# Fitting a nanobody to a helix of sirohydrochlorin cobaltochelatase

An exposed alanine stands out among larger, often charged neighbours on a helix of sirohydrochlorin cobaltochelatase from Planctomycetaceae. That helix and the loop after it form the site for this nanobody. All structures and outcomes here are computed, not measured, with changes in binding reflecting how a structure prediction model scores each variant's interface.

Target sequence: MQTAILLVAHGSRRDEANDDLVKLAKMFTEATTDEIVEVGFLEIAHPSIPEGLQACAERGAESISILPFFLSPGDHVTRDLANFRDRFLAQTPQIACHVCPPIGLHSKLVELMLLRLSEGRQLATEVAGETE

Starting nanobody: EVQLVESGGGLVQPGGSLRLSCAASRFTLNNGKGYWVRQAPGKGLEWVSEIDLDDGETKYPDSVKGRFTISRDNAKNTLYLQMNSLRPEDTAVYYCAAVLDYYEGGETGAVTYRGQGTLVTVSS

Backbone model:
Amino acid sequence: MQTAILLVAHGSRRDEANDDLVKLAKMFTEATTDEIVEVGFLEIAHPSIPEGLQACAERGAESISILPFFLSPGDHVTRDLANFRDRFLAQTPQIACHVCPPIGLHSKLVELMLLRLSEGRQLATEVAGETE
Amino acid sequence: EVQLVESGGGLVQPGGSLRLSCAASRFTLNNGKGYWVRQAPGKGLEWVSEIDLDDGETKYPDSVKGRFTISRDNAKNTLYLQMNSLRPEDTAVYYCAAVLDYYEGGETGAVTYRGQGTLVTVSS
Repeated sequence: MQTAILLVAHGSRRDEANDDLVKLAKMFTEATTDEIVEVGFLEIAHPSIPEGLQACAERGAESISILPFFLSPGDHVTRDLANFRDRFLAQTPQIACHVCPPIGLHSKLVELMLLRLSEGRQLATEVAGETE
Repeated sequence: EVQLVESGGGLVQPGGSLRLSCAASRFTLNNGKGYWVRQAPGKGLEWVSEIDLDDGETKYPDSVKGRFTISRDNAKNTLYLQMNSLRPEDTAVYYCAAVLDYYEGGETGAVTYRGQGTLVTVSS
């Protein structure tokens, strides 16, 4: 069964912000085996989520996982993702499609944040030593 | 076997109206969304109406908004599409579909049903 990941972010008028999702998609491609990886933006940027879903389908996906790149999506974002999934399913019932949980709260998120905290504290120590 | 059966298609003049019906059998239209989708000649499928089967909220793409109305009759387990002010570009095979939510073993999912379609031709 050919599987696909559609990485989803909000979308921004600033191309630099949208580039992070594309970089993440490259990292996912390198971290997975035989996965189709596409990106989709909720608004503003292209490809849109419907365009990303169709790209997965055109590449031969038989199952698509919509993977939200959000820490804590609000009710409107959550509803929009479900709507895009359901419209795709209505149009393309032969392809399975589901929405994964967002990043949310997770012990691995805490681990990453503690790493960033350590990096910040180390930087503060280095700056203090330099200004002495 | 579960089925969605469309009816009401046909030939209509530009500016005319048609009402499509979609009867569901062996499952209940609830806990999800009902759709009408269409496929114009040489084109892919596109959704043209959506109804939330729990609260009745409807949505439409801009191409049909104000001209098409989706509705349902729970007693008859049937979806409807009222199409007004029809244009030649509305010519298509129209399918009804249901994307029904289910919850099983701690996981959420959706099951999709789609009918065989009914042809609508808008032409002089």

Numbering runs sequentially along each chain, without an antibody scheme. Each round makes one substitution in the current lead, the best design so far, and is judged against it.

## The binder face over the target helix

What does Glu50Asn, in the binder's CDR2, do to the starting design? Predicted binding is far weaker. Glu50 forms a salt bridge with the target's Arg87, and with asparagine the model cannot place the nanobody confidently. A shorter, neutral amide is probably a poor partner for that arginine.

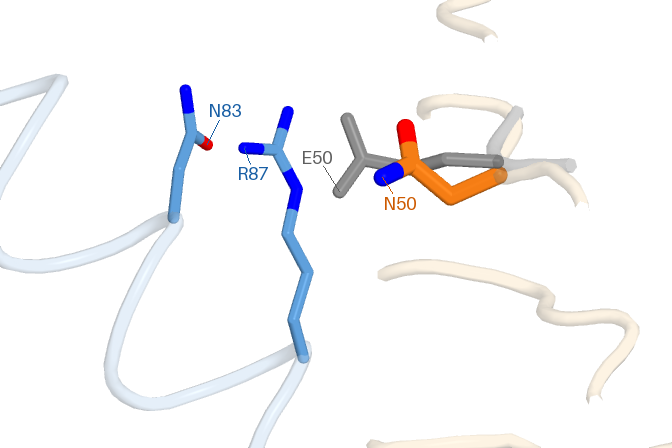
Glu50Asn is overlaid on the earlier pose, with the old side chain gray, the new one orange, and target residues Asn83 and Arg87 blue. In every panel, a dashed line is a polar contact in that particular model; the text follows the consensus of the predictions, so the two can differ.

How does Ala97Trp, at the base of CDR3, fare? It is far inferior by the score. The binder's Ala97 rests against the target's Ala90, the exposed alanine, while the variant has no reliable docking. Two methyl groups allow a close approach that a bulky indole plausibly blocks.

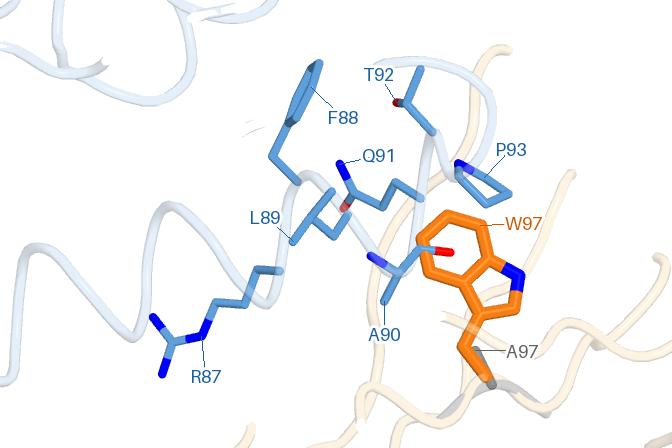
Ala97Trp is laid onto the earlier pose beside target residues Arg87 through Pro93.

What follows from Tyr35Glu in CDR1? By the model, the nanobody is much less likely to bind. The tyrosine lies across the target's Asp86, Arg87 and Ala90, and glutamate leaves the complex uncertain. Losing the ring's broad surface may be the cause.

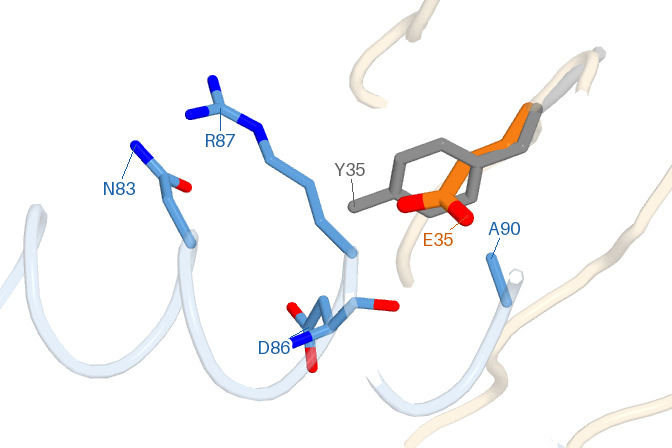
Tyr35Glu appears on the earlier pose with target residues Asn83, Asp86, Arg87 and Ala90.

Where does Asp101Trp, in CDR3, leave the design? Its predicted binding is much weaker. Asp101 pairs with the target's Arg85, although it also sits near the like-charged Asp86. Tryptophan yields no dependable arrangement, perhaps because it gives up the salt bridge and its large double ring finds no fit in return.

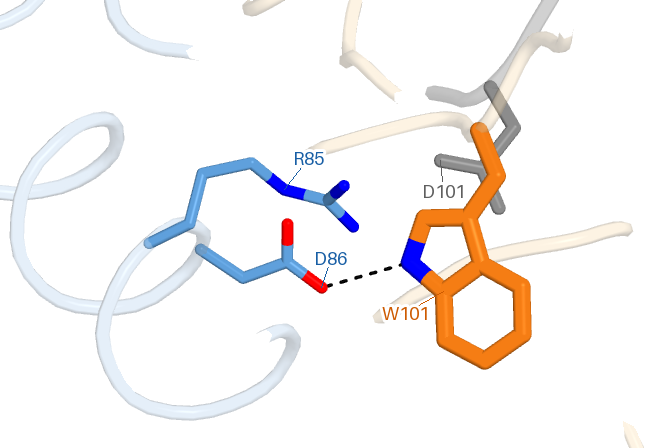
Asp101Trp is shown with target residues Arg85 and Asp86.

What happens with Lys33Phe in CDR1? The score rates it far inferior. The lysine hydrogen-bonds to the target's Asn83 and lies against Asp86, forming a salt bridge. Phenylalanine can supply neither polar interaction, which may be why the model settles on no convincing complex.

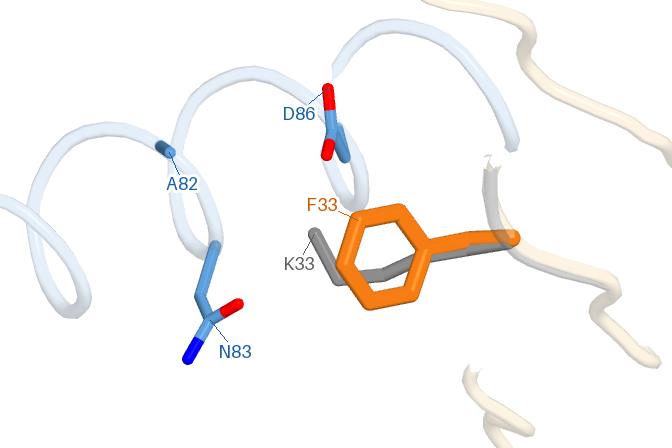
Lys33Phe is overlaid on the earlier pose near target residues Ala82, Asn83 and Asp86.

How does the model respond to Val99Asn in CDR3? It finds the variant far less likely to bind. Valine nestles among the target's Asp86, Leu89 and Ala90, whereas the asparagine variant has no trustworthy placement. Burying an amide against this largely nonpolar patch is probably costly.

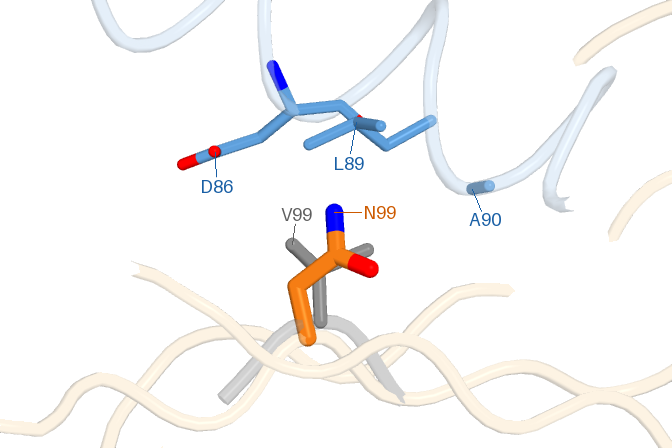
Val99Asn is set on the earlier pose against target residues Asp86, Leu89 and Ala90.

What about Glu50Asp, which keeps the charge in CDR2 but shortens the side chain? Predicted binding is far weaker. The glutamate's salt bridge to the target's Arg87 gives way to an uncertain docking. Aspartate is one methylene shorter, so reach appears to matter along with charge.

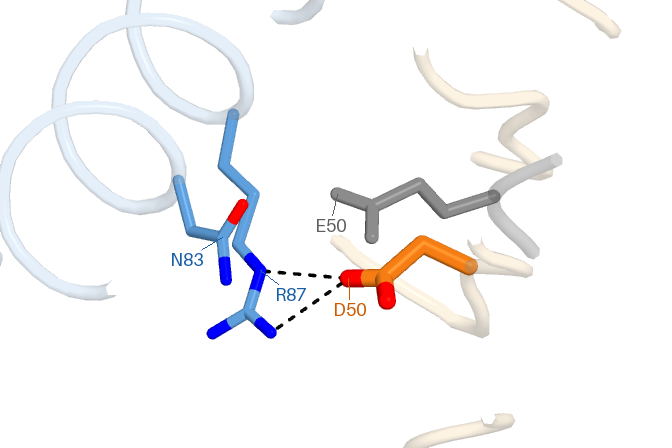
Glu50Asp is shown with target residues Asn83 and Arg87.

## The rim of the interface

What is the effect of Asp55Ser, further along CDR2? The variant is about level by the score and is not kept. Neither residue makes a lasting contact with the target, which is consistent with so little change.

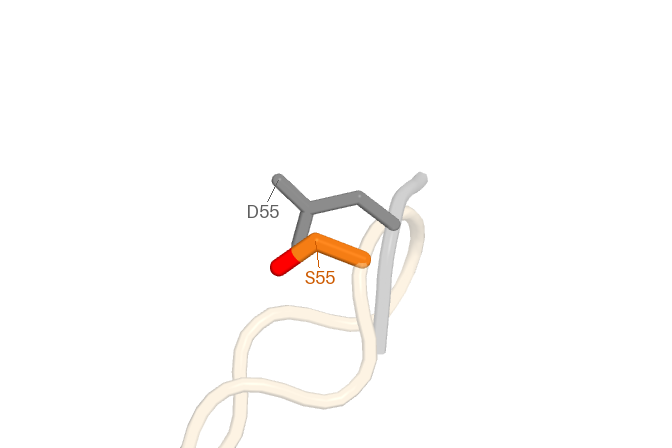
Asp55Ser is shown with no target residue close enough to draw.

What comes of Thr112Gly, late in CDR3? Predicted binding is far stronger, and this variant replaces the starting design as the current lead. Threonine presses against Pro93 in the target's loop, while glycine only grazes Leu89 and Pro93. These contacts alone do not explain the gain. Removing a branched side chain may relieve crowding, or glycine may let the CDR3 backbone settle differently.

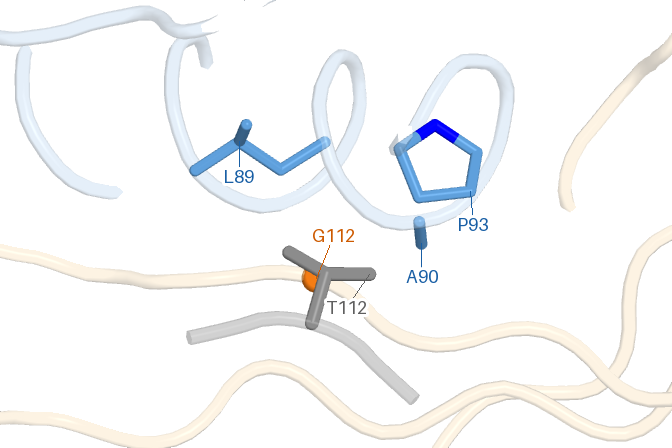
Thr112Gly is shown with target residues Leu89, Ala90 and Pro93.

## CDR1 and CDR2 along the helix

With Gly112 carried forward, how does Tyr35Leu in CDR1 compare? It is inferior to the current lead by the score. Leucine still meets the target's Arg87 and Ala90 but loses tyrosine's contact with Asp86. Elsewhere, a backbone hydrogen bond between the binder's Trp47 and the target's Gln91 disappears. A smaller hydrophobic group seems to do only part of the ring's job.

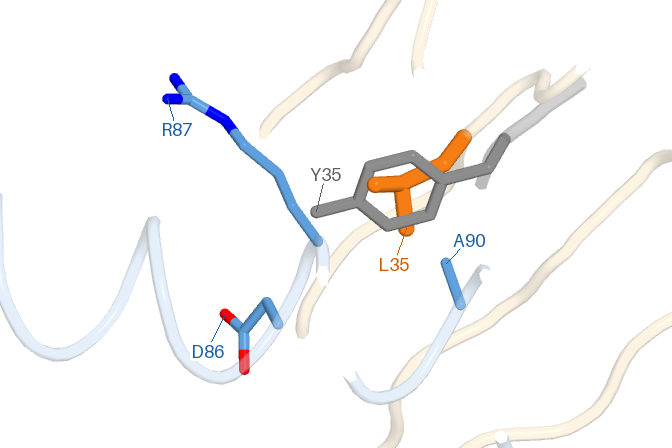
Tyr35Leu is shown with target residues Asp86, Arg87 and Ala90.

And Tyr35Arg, at the same position? The model makes this nanobody much less likely to bind. Where tyrosine spans the target's Asp86, Arg87 and Ala90, arginine gives no well-defined complex. Both charges have now fared badly here, suggesting a need for broad, uncharged packing even beside charged target residues.

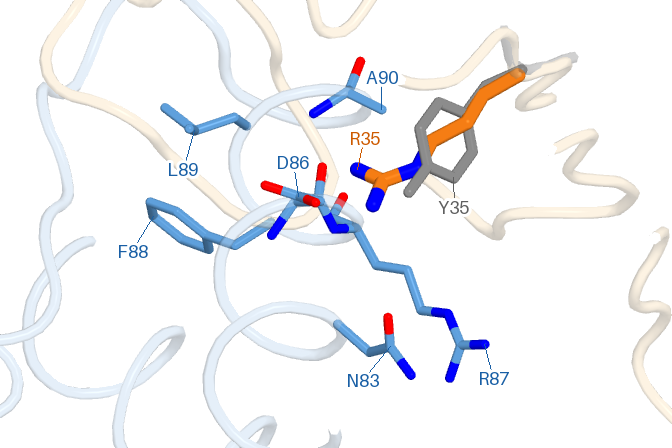
Tyr35Arg is laid onto the earlier pose with target residues Asn83 and Asp86 through Ala90.

How does Glu50Ser in CDR2 turn out? By the score, it is far inferior. Serine cannot reproduce the salt bridge to the target's Arg87, and the nanobody's position becomes unclear. Together with asparagine and aspartate, it points to a requirement for both length and negative charge.

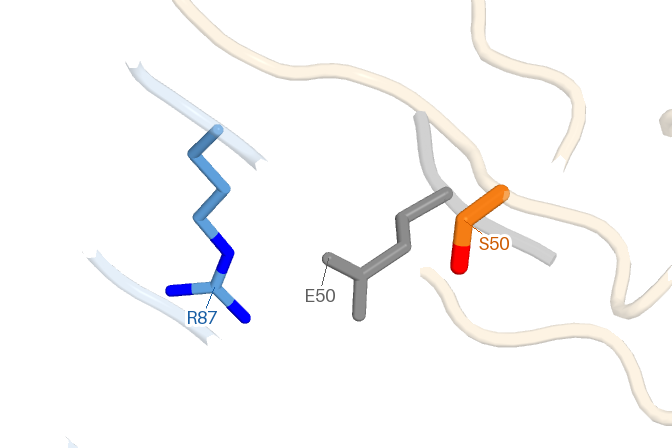
Glu50Ser is shown with target residue Arg87.

What does Lys33Arg, exchanging one positive side chain for another in CDR1, bring? Predicted binding is weaker. Like lysine, arginine hydrogen-bonds to the target's Asn83 and both touches and forms a salt bridge with Asp86, so the contacts do not account for the drop. The larger guanidinium group may simply fit less comfortably.

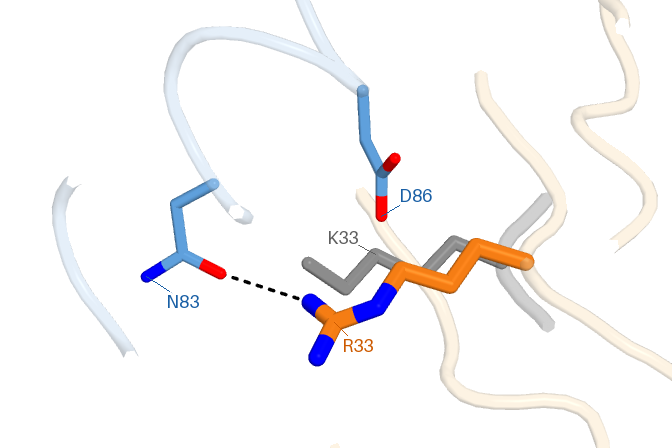
Lys33Arg is shown with target residues Asn83 and Asp86.

## The CDR3 loop

How does Tyr113Ile, at the end of CDR3, affect the current lead? By the model, the variant is about as likely to bind, and Tyr113 stays. Either side chain merely brushes the target's Pro93, so the ring probably contributes little to the interface.

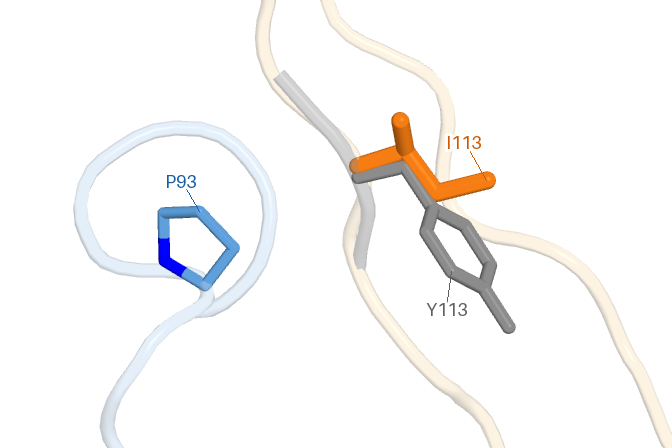
Tyr113Ile is shown with target residue Pro93.

What results from Val111Ile, nearby in CDR3? Predicted binding is essentially unchanged, and the current lead keeps its valine. Neither side chain engages the target consistently, so the added carbon apparently has nothing to act on.

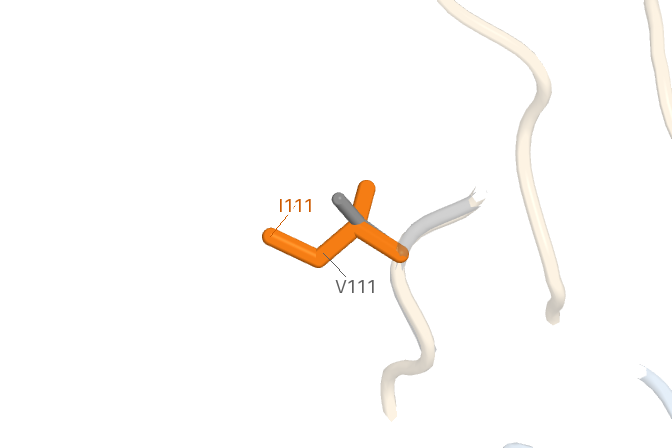
Val111Ile is shown with no target residue near enough to appear.

What does Asp101Tyr in CDR3 do? It is superior by the score and joins Gly112 in the current lead. In the Gly112 design, Asp101 has no stable contact with the target, not even its earlier salt bridge to Arg85. Tyrosine lies against the target's Asp86 and hydrogen-bonds to it, which plausibly explains the gain. Tryptophan's poor showing suggests that not every aromatic ring will serve, although that round still has Thr112, so the two are not directly comparable.

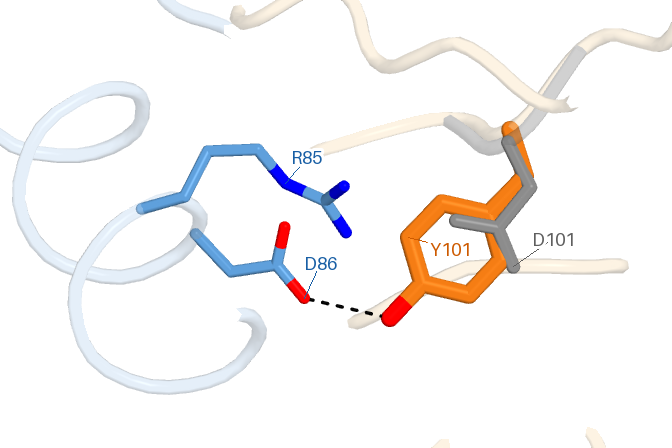
Asp101Tyr is shown with target residues Arg85 and Asp86.

## The whole interface

The best design overall carries Thr112Gly and Asp101Tyr. Its predicted binding is far stronger than that of the starting design, and its interface is modelled with confidence.

Final nanobody: EVQLVESGGGLVQPGGSLRLSCAASRFTLNNGKGYWVRQAPGKGLEWVSEIDLDDGETKYPDSVKGRFTISRDNAKNTLYLQMNSLRPEDTAVYYCAAVLYYYEGGETGAVGYRGQGTLVTVSS

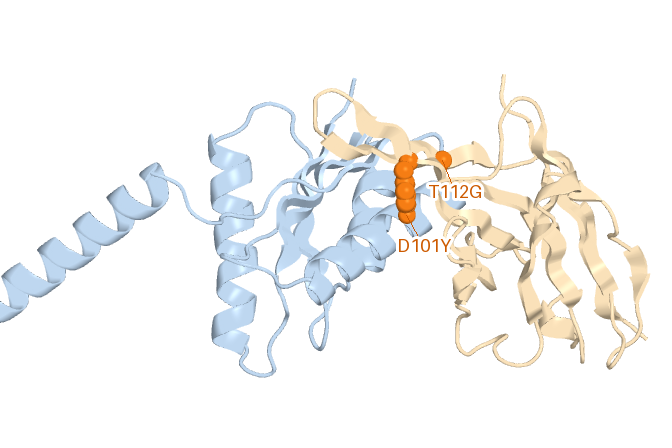
The final complex shows the target in pale blue and the binder in pale orange, with Thr112Gly and Asp101Tyr marked by orange spheres.

The predictions favor a close, uncharged surface around the target's Ala90, built from the binder's small Ala97, nonpolar Val99 and broad Tyr35. The binder's framework residues Val37, Leu45, Trp47 and Arg114 extend the contact toward the target's Gln91 and Pro93, and its Ala110 meets the target's Arg85, though no round tests these positions.

Along the charged part of the helix, the predictions favor closely matched partners on the binder: Lys33 for the target's Asn83 and Asp86, Glu50 for Arg87, and a hydrogen-bonding Tyr101 beside Asp86. Near the target's Pro93, they prefer glycine to threonine at binder position 112, while positions 55, 111 and 113 tolerate the substitutions tried.

By the model, a binder for this site should avoid tryptophan at 97 or 101, a polar amide at 99, and a charged or smaller side chain at 35. It should also keep both salt bridges as they are, since even Glu50Asp and Lys33Arg, which preserve charge, weaken predicted binding.